# Nanobody binding to a nuclear transport factor 2 family protein

A tryptophan on one of the target's strands sits at this site, which also takes in a helical stretch and neighbouring loops. The target is a nuclear transport factor 2 family protein from a Chloroflexota bacterium. All structures and binding outcomes here were predicted by computer, not measured.

Target sequence: MPIDEQELIDLQNDWMDAWQRQDRARLEVILAPEFTLTSARTDQLVDRAEWLRLLDAVKAESFAYSEFRIDVFGDAAVVRSRLTQVATVGDQRWDATFALTDVWIRRHGRWQVVARHSSNPPSQAFTD

Starting nanobody: EVQLVESGGGLVQAGGSLRLSCVASGITKLSLLMAWYRQPPGNERDWVATILLDLPKYADSVKGRFTVSRDNAKNTLYLQMNSLEPEDTATYYCWDALNKIWGQGTLVTVSS

In silico complex, binder last:
Amino acid sequence: MPIDEQELIDLQNDWMDAWQRQDRARLEVILAPEFTLTSARTDQLVDRAEWLRLLDAVKAESFAYSEFRIDVFGDAAVVRSRLTQVATVGDQRWDATFALTDVWIRRHGRWQVVARHSSNPPSQAFTD
Amino acid sequence: EVQLVESGGGLVQAGGSLRLSCVASGITKLSLLMAWYRQPPGNERDWVATILLDLPKYADSVKGRFTVSRDNAKNTLYLQMNSLEPEDTATYYCWDALNKIWGQGTLVTVSS
């Protein structure tokens, strides 16, 4: 596996590990200042500050990435994956699987994620 | 000051429909984590539905009958309630889980 692809896989896992530990400082290293997120059922653009407000409200209990496809274009990369997550939100357990596209940029020798698009696989959004 | 104001409650016959609205003011955009709760007369407040960004989750008692949605351009959270039953009679509350703010409630009465 190319070194950049393995580094990006490691960073994808570090992102969720940092979320699970509620490590805001690490998240702010992984997430670029201009990070934005969109999802399949809304055209709302969510910025880094808004996304990080969920840190205390969404407790990641467990997670697993799979189906990685990584395309590196010099200092830019597109990472596609599937994420299965169990989280606690308020008093409720949330089990979800997401199809993800993440755009990473390498600056000053390190990768940061600048965009995530999150969608739900068919039928999974409505199984709860 | 940030406020949530529910509207759309009222009296409806069993089997009918209502759409509740929750308008946020004093804030420029709805929180990413919003919920609906209800308090039946003489009972504790029960969870009805949550929406996290665009992902909904429902209490078992309302699945298939109720739909939560958001219109971010209008700073409004909706609850579409179909196939209403007398047991749905309650005061319905909007909850902003990130700002920790309750609305004042809107009464829904379902007659048999």

Numbering runs sequentially along each chain, without an antibody scheme. Substitutions always refer to the binder, and each design was compared with the reference, the best design up to that point.

## CDR2 and the target's S39–T42 segment

The verdict on L53K + D54N was a large predicted loss of binding. Binder D54 had hydrogen-bonded to target S39 and the R41 backbone. Asparagine bonded to the backbone of target A40 and R41 but lost S39, while the new lysine lay against target L37. Either substitution could have been responsible.

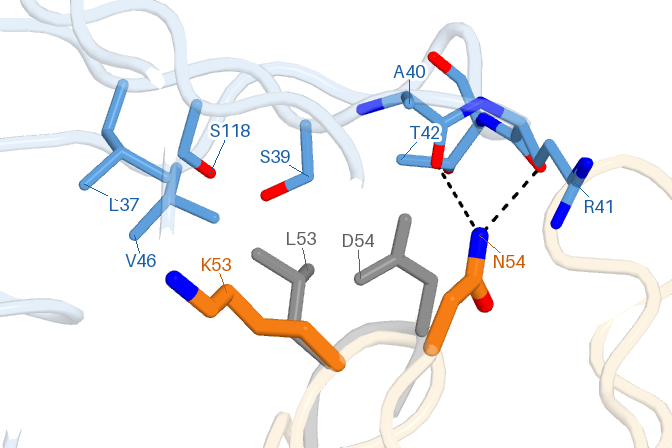
L53K + D54N near target L37, S39 and R41, with old side chains gray, new ones orange and target residues blue. Each close-up shows one of several predicted models, with close polar atoms joined by dashes; the text goes by what most predictions agree on, which may be fewer bonds.

D54I alone gave a likely poorer binder than the reference. Isoleucine touched target T42 but made none of aspartate's hydrogen bonds, suggesting that this loop needs a polar partner.

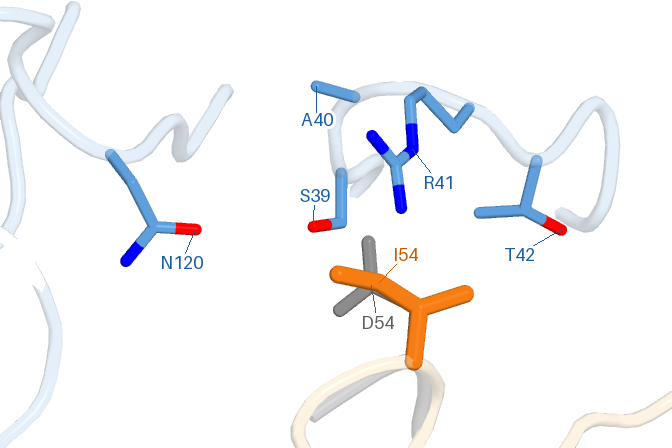
D54I beside target S39, R41 and T42.

With L53I + P56T, predicted binding tightened. Binder residue 53 moved from target S39 to V46, a plausible hydrophobic partner for isoleucine. Threonine, like proline, only grazed target W94, and contacts elsewhere were lost, so the gain was not clearly explained. This design became the reference.

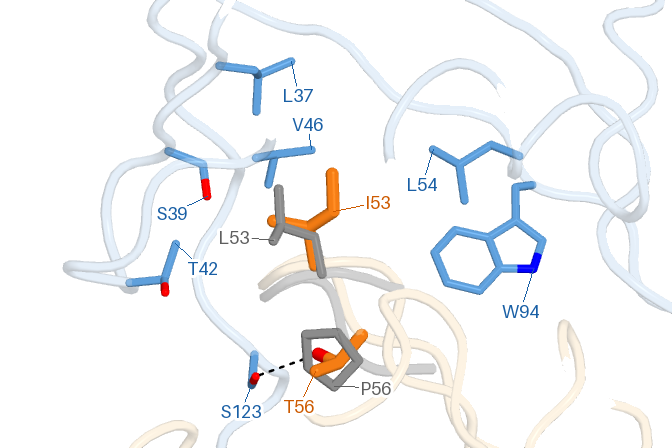
L53I + P56T with target S39, V46 and W94.

T50N + D54L was predicted to reduce affinity sharply. Asparagine stayed against target W94 and added a hydrogen bond to the V89 backbone. Leucine, like isoleucine earlier, replaced the bonds to the target's S39–R41 segment with a T42 contact, probably the more costly change.

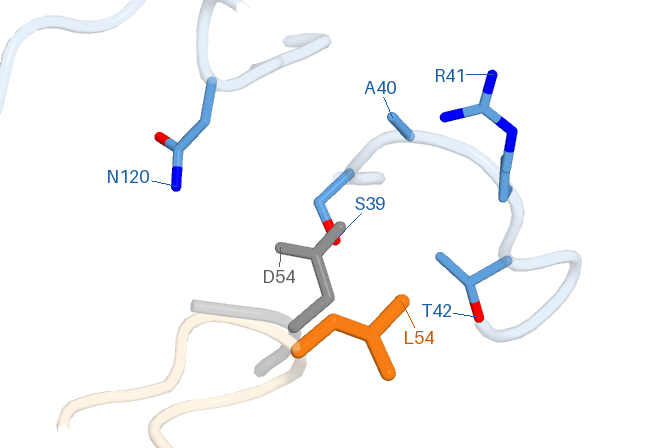
D54L beside target S39, R41 and T42.

## The W94 face and the E50–A57 helix

K29V + L55Y + Y58F was judged detrimental to predicted binding. Valine in CDR1 gave up lysine's salt bridge to target E50. Tyrosine at 55 kept target W94 and F98 and added hydrogen bonds to S118 and S119, which may not have covered that loss. Binder position 58 had no lasting contact in either form.

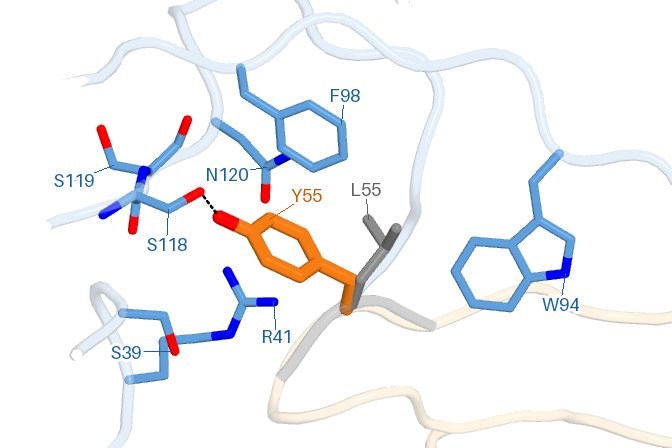
L55Y among target W94, F98, S118 and S119.

L98G in CDR3 likely made a weaker binder. Leucine had rested against target R53 and L54, with its backbone hydrogen-bonded to R53. Glycine held none of this, perhaps because it both removed the side chain and made the loop more flexible.

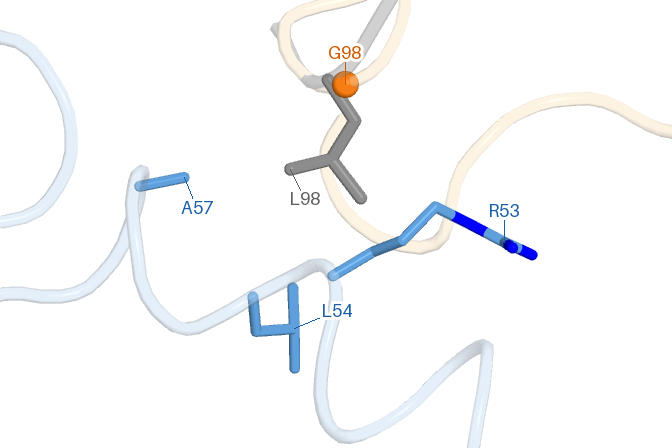
L98G opposite target R53, L54 and A57.

Introducing L32K + T50I + T56F loosened modelled binding considerably. Lysine in CDR1 formed a salt bridge with target E50 but lost leucine's contact with L54, placing a charge on a partly hydrophobic patch. Isoleucine met target Q92 and W94, while phenylalanine hardly reached the target. Their separate effects remained unknown.

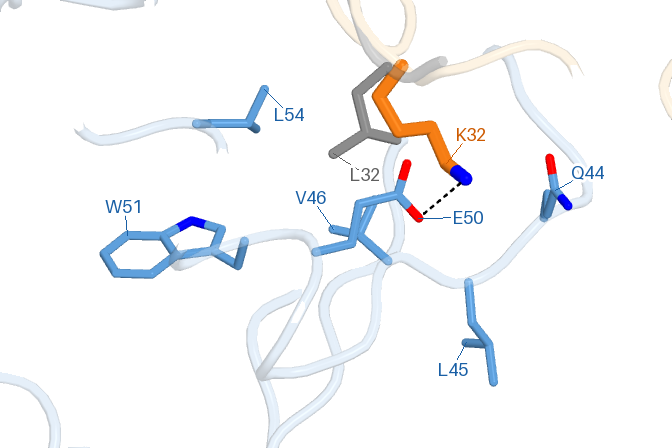
L32K near target V46, E50 and L54.

L33H + D54L + L55T was strongly affinity-reducing in the prediction. The original residues had engaged target V89, the S39–R41 segment and the W94/F98 pair, respectively. The variant could not be placed reliably on the target, so its contacts offered no explanation.

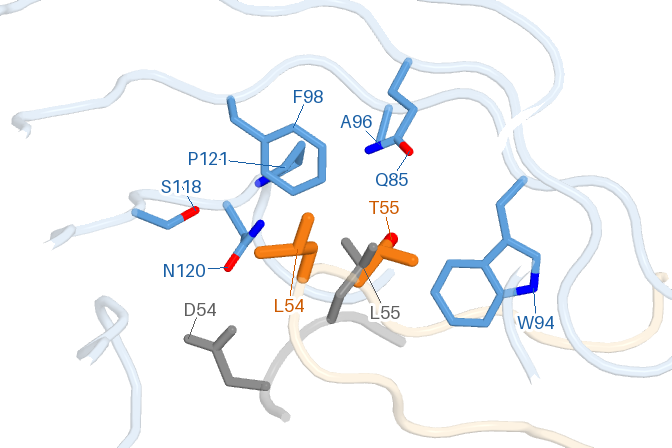
D54L + L55T laid onto the reference's pose, with target W94, F98 and N120.

L33V came out as beneficial for predicted binding and was carried forward. This CDR1 position switched from target V89 to A57. Binder L98 shifted from target L54 to D56 and A57, and binder K100 gained a hydrogen bond to the target's D56 backbone. The shorter side chain may have let CDR3 settle against the helix.

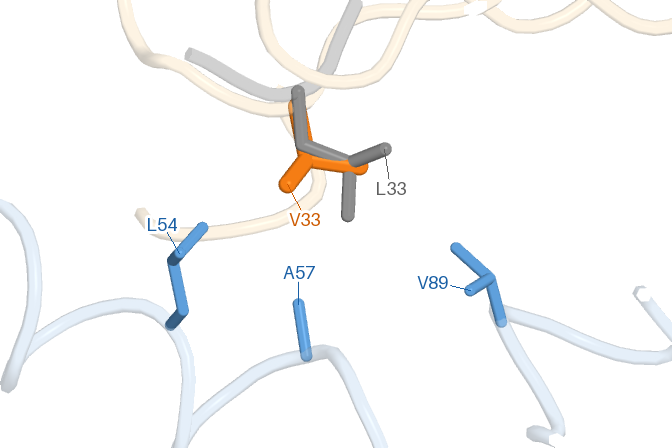
L33V with target L54, A57 and V89.

L32T + L52Y + L98F was expected to bind less well than the new reference. Threonine hydrogen-bonded to target E50 but lost V46. Tyrosine added target V89, and phenylalanine spread along the helix to E50 and L54 while leaving D56. Broader aromatic contact did not yield a net gain.

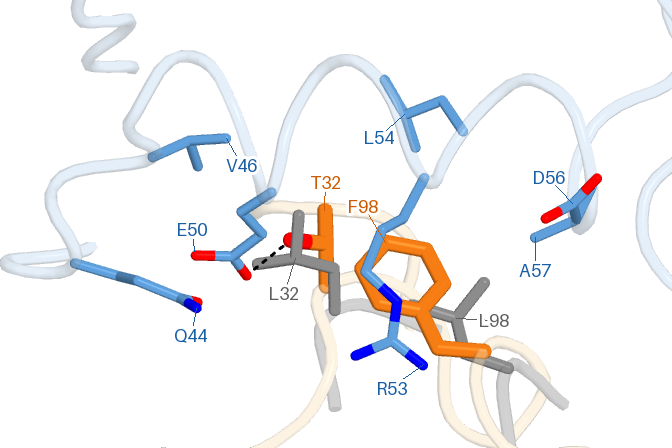
L32T + L98F along target V46, E50, R53 and L54.

## Side chains around the CDR2 loop

With I53R, modelled binding loosened. Isoleucine had by now been making only faint contacts. Arginine reached target L37, but binder D54 lost its bond to target S39, so a long, charged neighbour may have disturbed the aspartate.

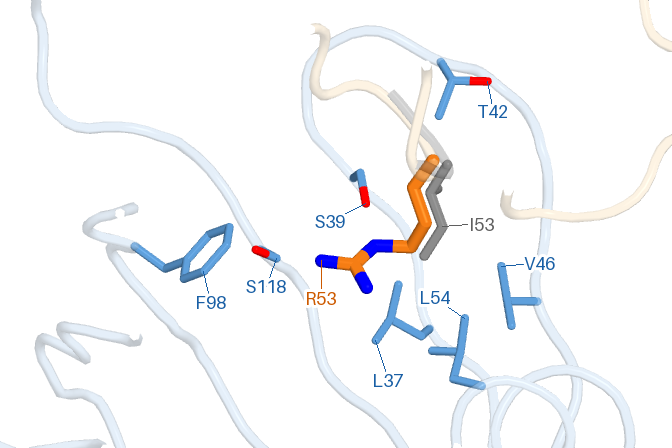
I53R near target L37, S39 and V46.

K29D + K57S lowered predicted affinity. Aspartate lost the salt bridge to target E50 and would be expected to repel it. Serine still touched target W94 but lacked lysine's contact with Q92 and its hydrogen bond to the R93 backbone.

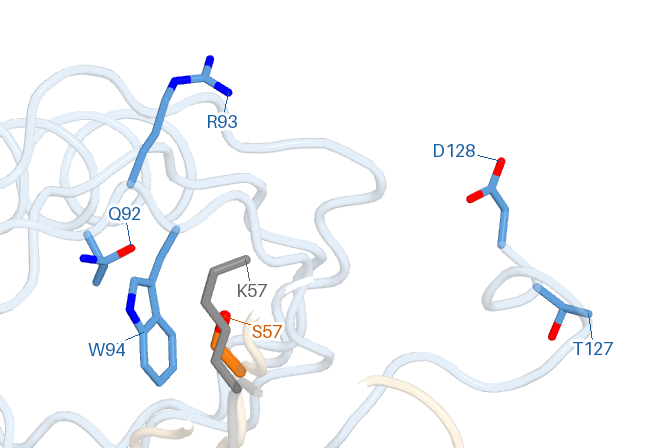
K57S beside target Q92, R93 and W94.

The computed verdict on D54Y + K57Y was strongly detrimental. Tyrosine at 54 found hydrogen bonds to target S118 and N120 but abandoned those to S39, A40 and R41. Tyrosine at 57 retained only target W94. The new bonds apparently could not replace the original ones.

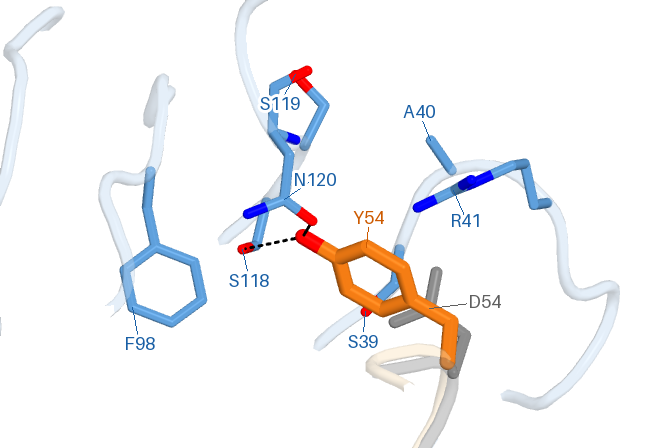
D54Y among target S39, R41, S118 and N120.

L32I + T50S + I53F gave a likely far poorer binder. Positions 32 and 50 kept their partners, and phenylalanine met target L37, V46 and L54. Elsewhere, binder V33 lost target A57 and binder K57 lost its bond to the target's R93 backbone. The larger ring may have displaced the binder, though it was not tested alone.

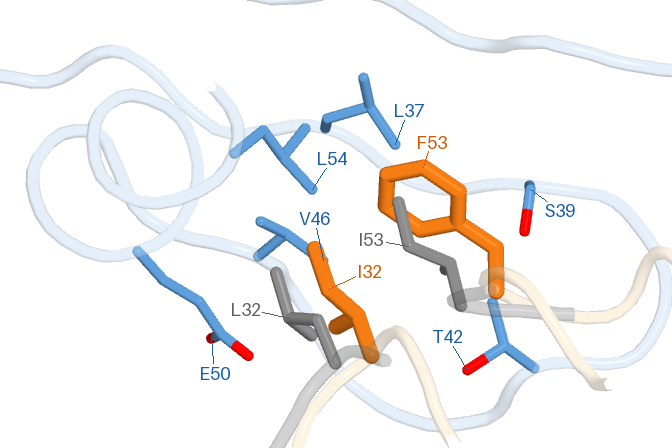
L32I + I53F with target L37, V46, E50 and L54.

## CDR3 between the helix and the V89–Q92 turn

Introducing L55M + A97Y + L98T strengthened predicted binding, and all three substitutions entered the reference. Alanine had only brushed the target helix, whereas tyrosine lay against target V89 and G90 and hydrogen-bonded to Q92. Methionine preserved contact with target W94 and F98, and threonine kept the backbone bond to R53. Binder T50 and N99 gained hydrogen bonds to target Q92 and R53, respectively. Tyrosine was a plausible contributor, but its effect was not isolated.

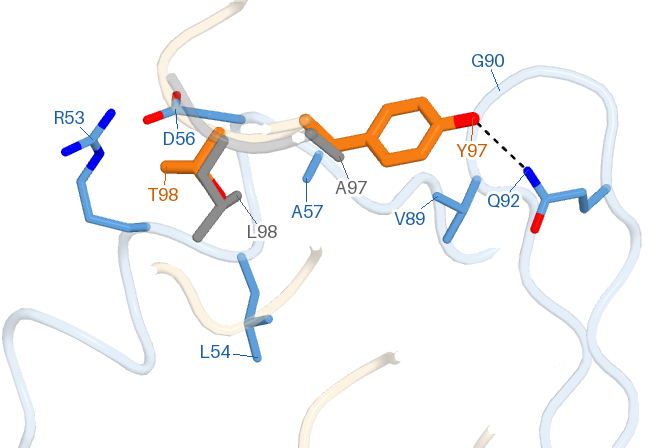
A97Y + L98T with target R53, V89, G90 and Q92.

M55V + Y97F + T98W caused a large drop in predicted affinity. Valine no longer reached target F98. Phenylalanine kept target V89 and G90 but had no hydroxyl for Q92, and tryptophan touched E50 and R53 without the backbone bond. Binder T50, N99 and K100 also lost hydrogen bonds, suggesting a wider disturbance.

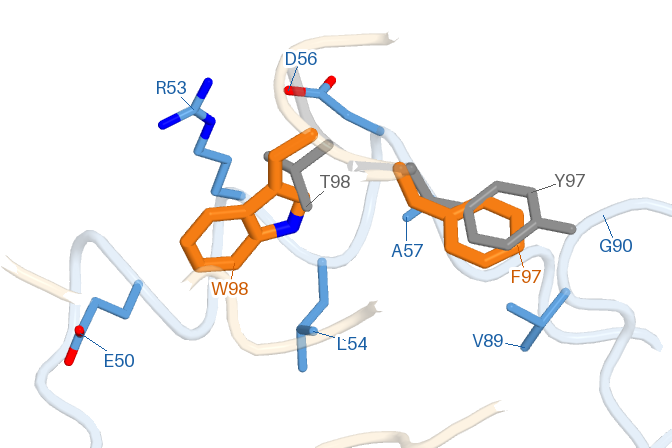
Y97F + T98W with target E50, R53, V89 and G90.

I53T + D54Y + Y97F was assessed as detrimental to modelled binding. Threonine made no stable contact, tyrosine touched target S39 and R41 without aspartate's hydrogen bonds, and phenylalanine again lacked the bond to target Q92. Both polar losses probably mattered.

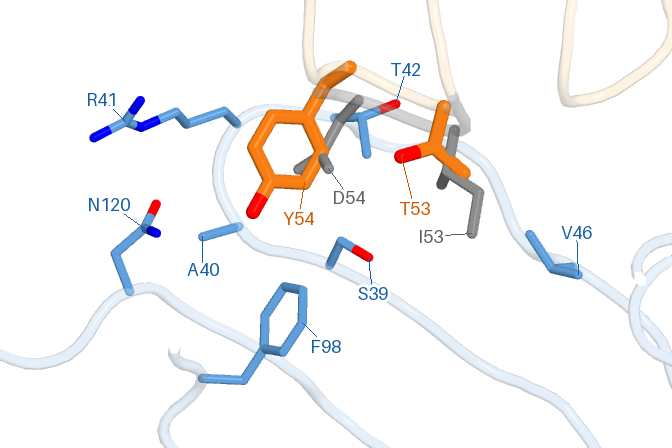
I53T + D54Y near target S39, R41 and V46.

## What the target wants from a binder

The best design carried L33V + L53I + L55M + P56T + A97Y + L98T. It was predicted to bind far better than the starting nanobody, with a confidently modelled interface.

Final sequence: EVQLVESGGGLVQAGGSLRLSCVASGITKLSLVMAWYRQPPGNERDWVATILIDMTKYADSVKGRFTVSRDNAKNTLYLQMNSLEPEDTATYYCWDYTNKIWGQGTLVTVSS

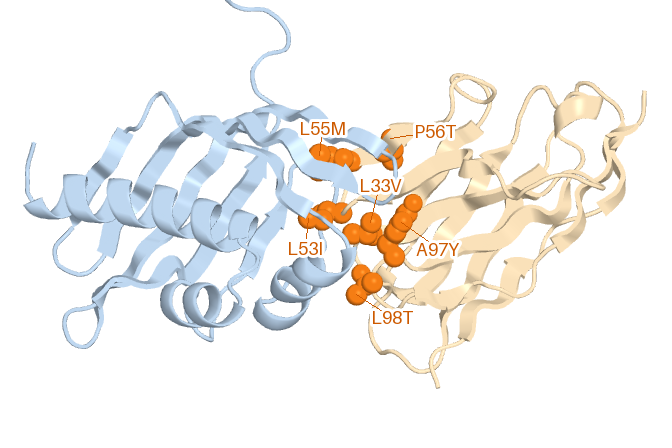
The final complex, with the target pale blue, the binder pale orange and side chains that differ from the start as orange spheres.

The predictions favored aspartate at binder position 54, hydrogen-bonded to target S39 and the R41 backbone. Every design replacing it fared worse, although only isoleucine was tested alone. Around target W94, they favored binder T50 and L52, a flexible hydrophobic side chain at 55 reaching target F98, and lysine at 57 reaching the target's R93 backbone.

Along the helix, the favored binder had lysine at 29 for target E50, leucine at 32 for the V46/L54 patch and the smaller valine at 33 against A57. In CDR3, it had tyrosine at 97 bonding to target Q92, a modest side chain at 98 with its backbone bonded to target R53, and N99 and K100 as further polar partners for the helix. Several of these preferences rested on combined substitutions.

The predictions argued against glycine at binder position 98 and arginine at 53 and, less directly, against large aromatics at either position or the loss of the lysines at 29 and 57. Added contacts generally did not pay when they came at the expense of existing hydrogen bonds or the salt bridge.